# A nanobody against YknY, replacement by replacement

The starting design was a nanobody modelled against the putative ABC transporter ATP-binding protein YknY. Every structure here was generated by a model, and every effect on binding was predicted from those structures rather than measured.

Target sequence: MTTTTPGGPVQAVLQLKALTRVHGTGAAEVHALRGIDLDVRAGELVAVMGPSGSGKSTLLTLAGGLDHPTSGQVIVEGTDITAASRSQLAALRRRSIGYVFQDYNLIPALTAAENIALPRELDGVRAGRARKEALAALAEMGLADLADRFPDEMSGGQQQRVAIARALVGDRRLVLADEPTGALDSETGEAVLGLLRSRCDAGAAGVLVTHEPRFAAWADRVVFLRDGSVVDQTLRTGAEELLAGEGAR

Starting nanobody: QVQLVETGGGLVQTGGSLRLSCKASGRINSDYVIGWFRQAPGKERDFVAKITLSNGATTYADSVKGRFTISRDNASNMVYLLMNNLKPEDTAVYYCAARPVGTPGGTYAEGYDYWGQGTQVTVSS

This is the structural model for those sequences.
């Protein structure tokens, strides 16, 4: 007799099904995404790479419910957010999706702790508890002494770590990161990736958009985009070859 | 420093079951991820499953979902891989491996710092 749960089907935390995004009309159409299929499971970190203009940020924006696809589906934790009401999308973003913006996107009128606590407070968590969560998140980032500082009183690297703490606060099941290390030195950038990897090791699903091949080693899979489409090759093997052949080791 | 020893391999018919064990000794603690990898002749090591020791979070390769179960017993420093409904393509040397939480590796074999010697699993037609 066993008390352990058998290894049943692993439900994807993020599912993108035949996802397209087209801007403009007629001859001026820009096909940002041309039919993307992607599943990201609990415990999985997926790196999305490709040249500028390949659709990486568009993929994240759609996955986070911040824009609507032209066609196809976005499903988060089993909820099809393609058809979700604005109220449902807002709730989903507050409780399930952590988004790390390339440009930090901290609210200048709020302190570091207030920025981190805000998504929790908007989801109805009592202010005292939301602050406790924010302080714990800051301590994890090595920023406990900055809790009451405003964004203009912090370095870019400190602001980025606050933005990451905001994305990770609560038990977010999906973390979406858009070039989260682009403004950071190598050591700080690796520390940021360590935090993302650790959250995924604990069961979250993550998508990391990056152009830096050395960060592919943190991911479970690497997906290459070009001109709005996934390049067809075996991702884990390809990532290992890229890392081994380019001195990334 | 860290030693990993796999046991439980063997010969089994298609549809059969085996349970592999990985005994970890040395400096293994709750801050580790333990993974199972397998290597068929002429192929590279492939990810099978991983478990985070602190909270039991698991990830499985697509090829084994619904058939394999990874589990842990932290008190005995044991990690198990229960393999049900075995198929000939599951034939391989199975390795357990360890890496600290939050380090590179994910499901990549090259990211794991410590490796066992492997145990053979053979699934006959």

Residues are numbered sequentially along each chain, not by an antibody scheme.

The binder's loops converged on target Asp201, which formed salt bridges with Lys50 of CDR2 and Arg99 of CDR3, took hydrogen bonds from Thr52 and the Gly102 backbone, and lay against Val33 of CDR1. Further along CDR3, binder residues 104 to 108 rested on a patch including target Ala217, Trp218 and Asp220. This design was the first running best.

## T58A and T107Y

Binder Thr58 in CDR2 grazed target Ala42, while Thr107 in CDR3 packed against target Asp220. The mutant was expected to be a stronger binder and became the running best.

Tyr107 kept that packing, hydrogen-bonded to Asp220 through its backbone, and reached target Glu44 with another hydrogen bond. Ala58 made only slight contacts, and binder Lys50 lost its bridge to target Asp201. The tyrosine's longer reach plausibly helped, though neither replacement was tested alone.

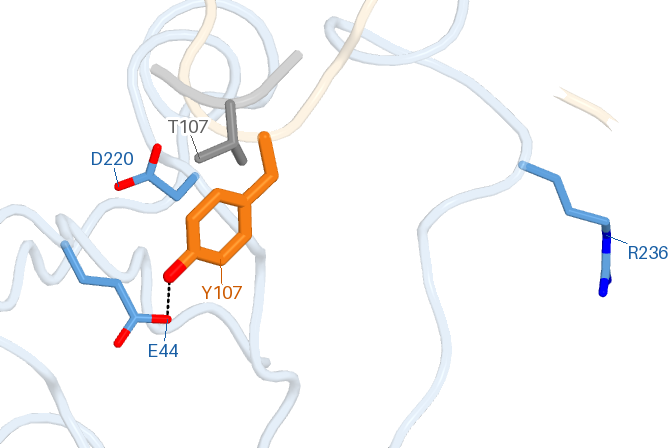
T107Y near target Glu44, Asp220 and Arg236, with the old side chain gray, the new one orange and target residues blue. These views use one predicted model apiece and draw its polar contacts as dashes; the discussion ignores those that don't recur across predictions.

## R99E and Y107H

In CDR3, binder Arg99 paired with target Asp201, and Tyr107 touched target Glu44 and Asp220. This pair of replacements was expected to give a far weaker binder.

No reliable pose emerged. Glutamate would face Asp201 with a like charge, a likely penalty, and histidine has less reach than tyrosine.

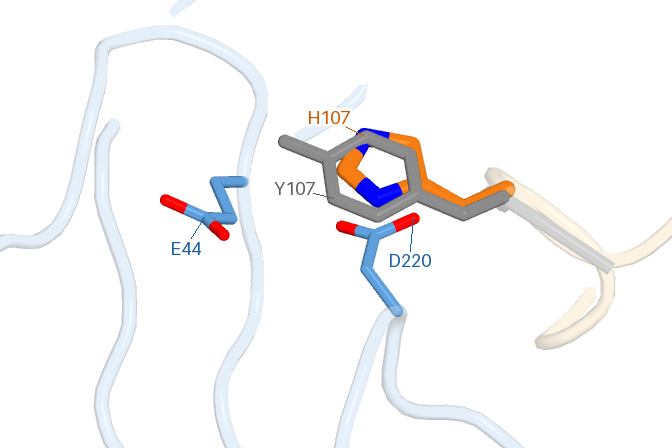
Y107H on the earlier pose, with target Glu44 and Asp220.

## V33I, R99Y and Y107N

Binder Val33 and Arg99 both met target Asp201, while Tyr107 spanned target Glu44 and Asp220. A far weaker binder was expected.

The mutant could not be placed with confidence. Tyrosine at 99 avoids charge repulsion but cannot form a salt bridge, which suggests that the positive charge itself mattered, although either other replacement could share the blame.

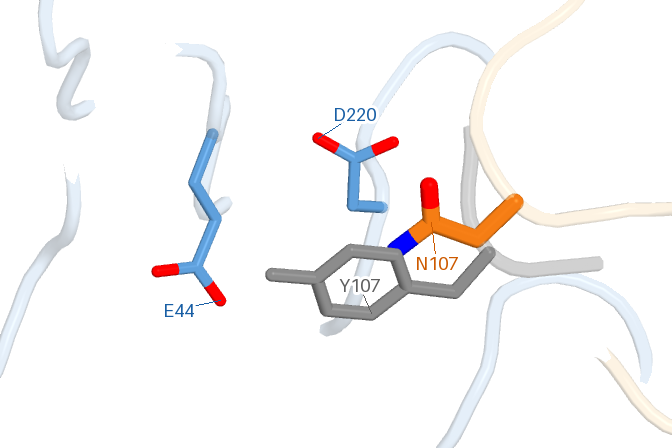
Y107N beside target Glu44 and Asp220.

## T52E, N55D and G106A

In CDR2, binder Thr52 and Asn55 hydrogen-bonded to the backbones of target Asp201 and Ala202, respectively. Gly106 in CDR3 brushed target Arg197 and Asp220. The mutant was expected to be a much weaker binder.

Its position was uncertain. Two hydrogen-bond donors had become carboxylates, which probably suited neither backbone carbonyls nor the nearby Asp201.

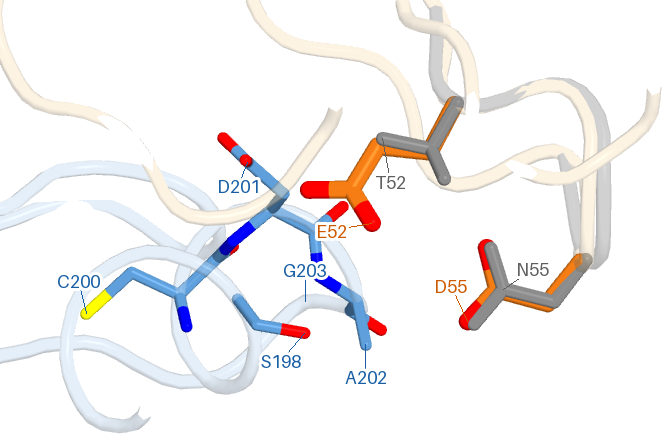
T52E and N55D on the earlier pose, with target Ser198, Asp201 and Ala202.

## T103Y and E110W

Within CDR3, binder Thr103 lightly touched target Arg197 and Trp218, and Glu110 had no lasting contact. With both replaced, the expectation was a far weaker binder.

No dependable complex was obtained. The old contacts explain little, though two large rings might have disturbed the loop's shape.

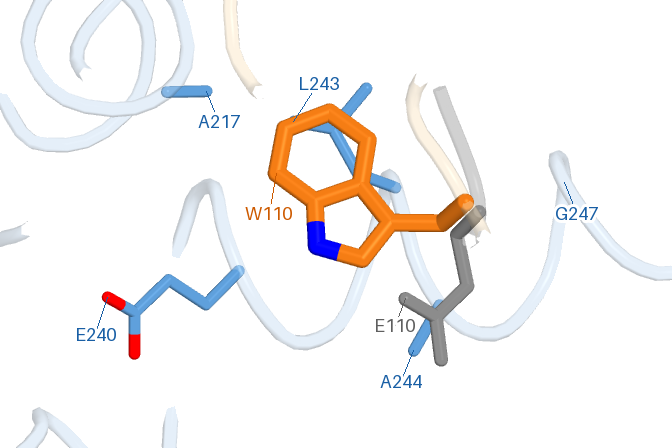
E110W on the earlier pose, with target Ala217, Glu240 and Leu243.

## N55I, A57F and G102T

Binder Asn55 and Ala57 in CDR2 both met target Ala202, and the Gly102 backbone in CDR3 hydrogen-bonded to target Asp201. This mutant was expected to be a far weaker binder.

It found no convincing pose. Isoleucine lacks asparagine's hydrogen-bonding amide, and added bulk at 57 and 102 may have crowded a close fit.

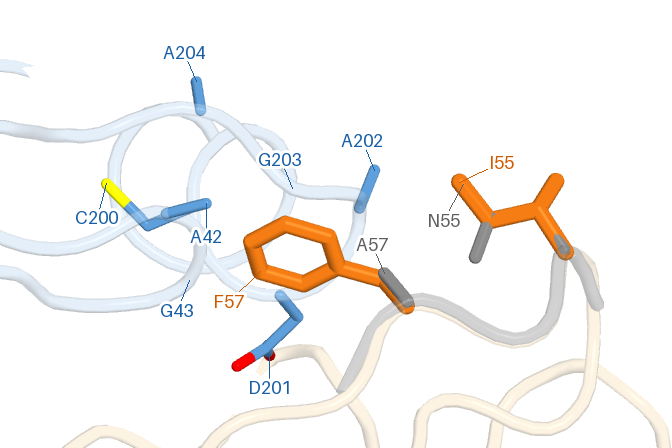
A57F and N55I on the earlier pose, with target Ala42, Asp201 and Ala202.

## N55G and Y108L

Binder Asn55 bonded to the backbone of target Ala202, while Tyr108 in CDR3 lay against target Asp220. The result was expected to be a weaker binder.

Gly55 made no steady contact, and Leu108 packed on target Leu243 in a shifted pose. Hydrogen bonds from binder Thr59 to target Ala42 and from Tyr107 to target Glu44 also disappeared. One new hydrophobic contact apparently could not offset these losses.

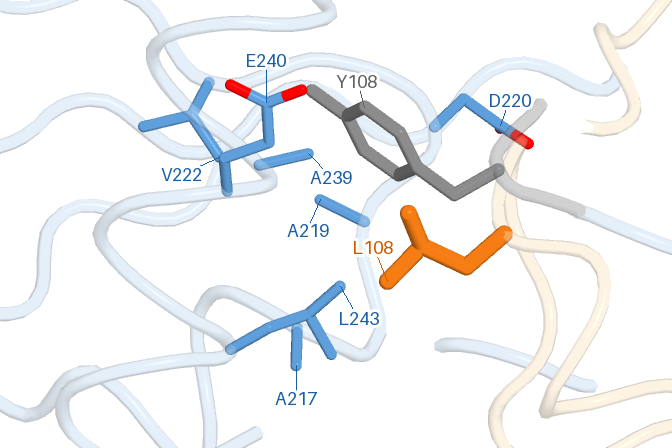
Y108L with target Asp220, Val222 and Leu243.

## G56E and G106E

Binder Gly56 in CDR2 had no regular contact, and Gly106 sat loosely by target Arg197 and Asp220. Together the replacements were expected to produce a much weaker binder.

The pose was unresolved. Extra negative charge near target Asp201 and Asp220 may have been unfavorable, as might losing glycine's flexibility at 56.

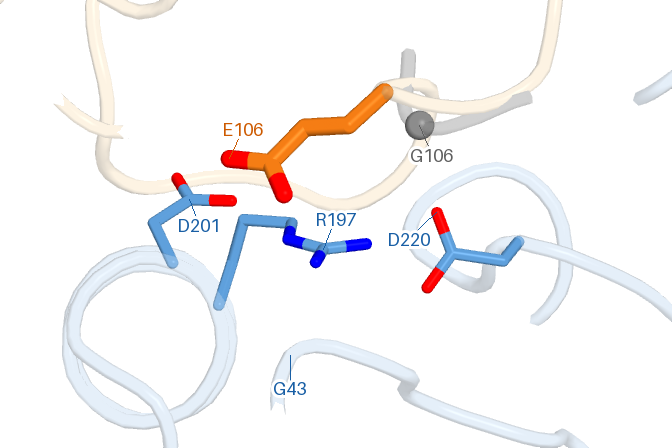
G106E on the earlier pose, with target Arg197, Asp201 and Asp220.

## G56S, V101L and G106R

Binder Gly56 made no steady contact, Val101 in CDR3 packed on target Ser198, and Gly106 skimmed target Arg197 and Asp220. A far weaker binder was expected from this combination.

No trustworthy pose was found. Leucine might have fitted poorly against Ser198, or position 56 might have needed glycine, but the contacts cannot single out a cause.

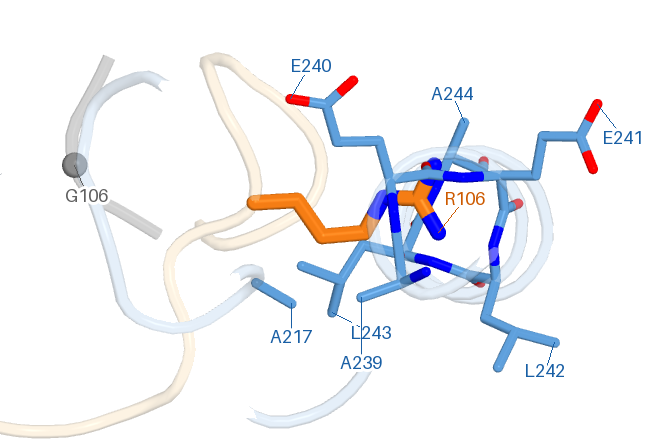
G106R on the earlier pose, with target Ala217, Glu240 and Leu243.

## G105S, G106R and E110L

In CDR3, binder Gly105 grazed target Ala217, Ala219 and Asp220, Gly106 grazed Arg197 and Asp220, and Glu110 had no stable partner. The mutant was expected to be a stronger binder, and all three replacements were carried forward.

The pose shifted. Ser105 hydrogen-bonded to target Asp220, Arg106 paired backbone to backbone with target Ala217, and Leu110 remained unengaged. Binder Tyr107 left target Glu44 for Ala216 and Ala217, and Lys50 regained its bridge to Asp201. Serine's small hydroxyl probably suited the carboxylate. G106R had also appeared in the previous mutant, so its companions evidently mattered.

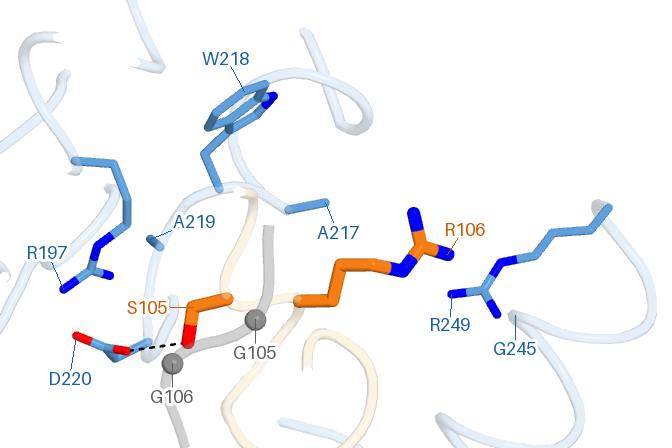
G105S and G106R with target Arg197, Ala217 and Asp220.

## R99D and L110Q

Binder Arg99 still bridged to target Asp201, whereas Leu110 touched nothing consistently. This mutant was expected to be a far weaker binder.

It had no reliable placement. All three mutants lacking Arg99 had fared this way, which points to the lost salt bridge, although each carried other replacements.

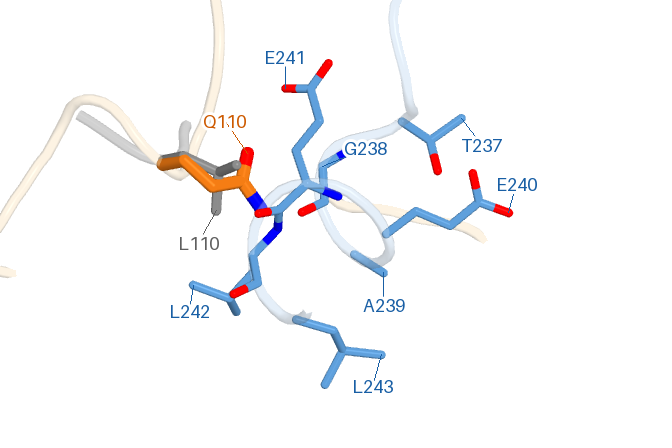
L110Q on the earlier pose, with target Ala239, Glu240 and Leu243.

## N55D and Y107F

Binder Asn55 bonded to target Ala202, while Tyr107 packed on target Ala216, Ala217 and Val222 and paired with the Ala219 backbone. The expectation was a much weaker binder.

In a shifted pose, Phe107 kept those contacts and added target Arg221, Ala239 and Leu243. Asp55 still touched Ala202 but lost the hydrogen bond, and binder Tyr60 left target Val10. Wider packing did not rescue the mutant, perhaps because aspartate cannot donate to a backbone carbonyl.

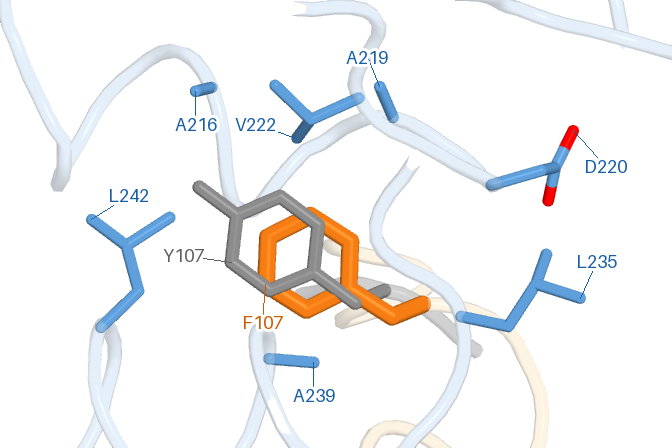
Y107F with target Ala216, Ala219 and Val222.

## Y108G and L110S

Binder Tyr108 packed on target Asp220, and Leu110 had no steady partner. The mutant was expected to be a stronger binder and took over as the running best.

Gly108 only brushed Asp220, and Ser110 only brushed target Glu240. The gains lay nearby: binder Ser105 added a hydrogen bond to target Arg197, and Tyr107 added packing on Asp220 and Glu240. Smaller side chains may have let their neighbors settle more closely.

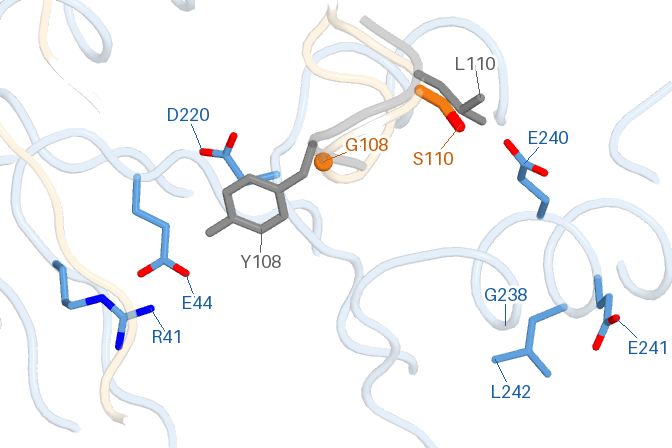
Y108G and L110S with target Asp220, Gly238 and Glu240.

## R106V and Y107F

Binder Arg106 paired with the backbone of target Ala217. Tyr107 packed broadly from target Ala216 to Leu243 and hydrogen-bonded to the Ala217 and Ala219 backbones. Replacing both was expected to give a far weaker binder.

Val106 kept its backbone bond, but Phe107 lost the bond to Ala217 and its packing on target Asp220, Arg236 and Glu240. Binder Lys50 switched from target Asp201 to Asp220. The tyrosine hydroxyl probably helped seat the ring, though losing arginine's charge could also have contributed.

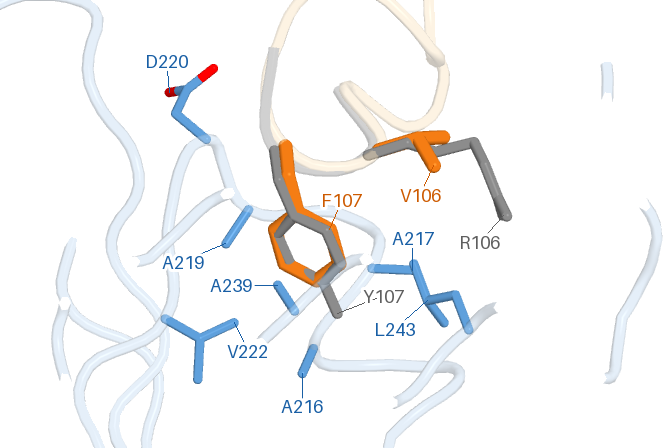
Y107F and R106V with target Ala217, Asp220 and Val222.

## What the target wants

The overall best carried T58A, G105S, G106R, T107Y, Y108G and E110S. It had a confidently modelled interface and was expected to be a far stronger binder than the starting design.

Final nanobody: QVQLVETGGGLVQTGGSLRLSCKASGRINSDYVIGWFRQAPGKERDFVAKITLSNGAATYADSVKGRFTISRDNASNMVYLLMNNLKPEDTAVYYCAARPVGTPSRYGASGYDYWGQGTQVTVSS

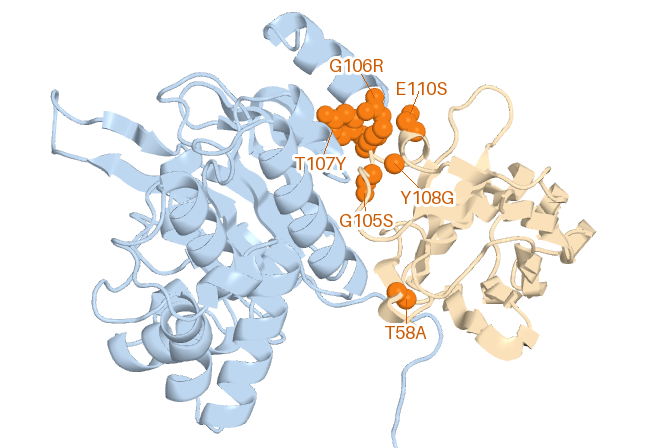
The final complex, with the target pale blue, the binder pale orange and side chains differing from the start as orange spheres.

The predictions favored surrounding target Asp201 with positive charges at binder positions 50 and 99, compact residues at 33, 57 and 102, and neutral hydrogen-bond donors at 52 and 55. In CDR3 they favored a small hydroxyl at 105, between target Arg197 and Asp220, and tyrosine at 107, combining broad packing with backbone hydrogen bonds. Arg106 and small residues at 108 and 110 accompanied that fit.

They disfavored new acidic residues near target Asp201 and Asp220, added bulk beside Ala202, and replacing binder Asn55, Gly56, Arg99 or Tyr107. Because every mutant combined replacements, each preference remains an inference.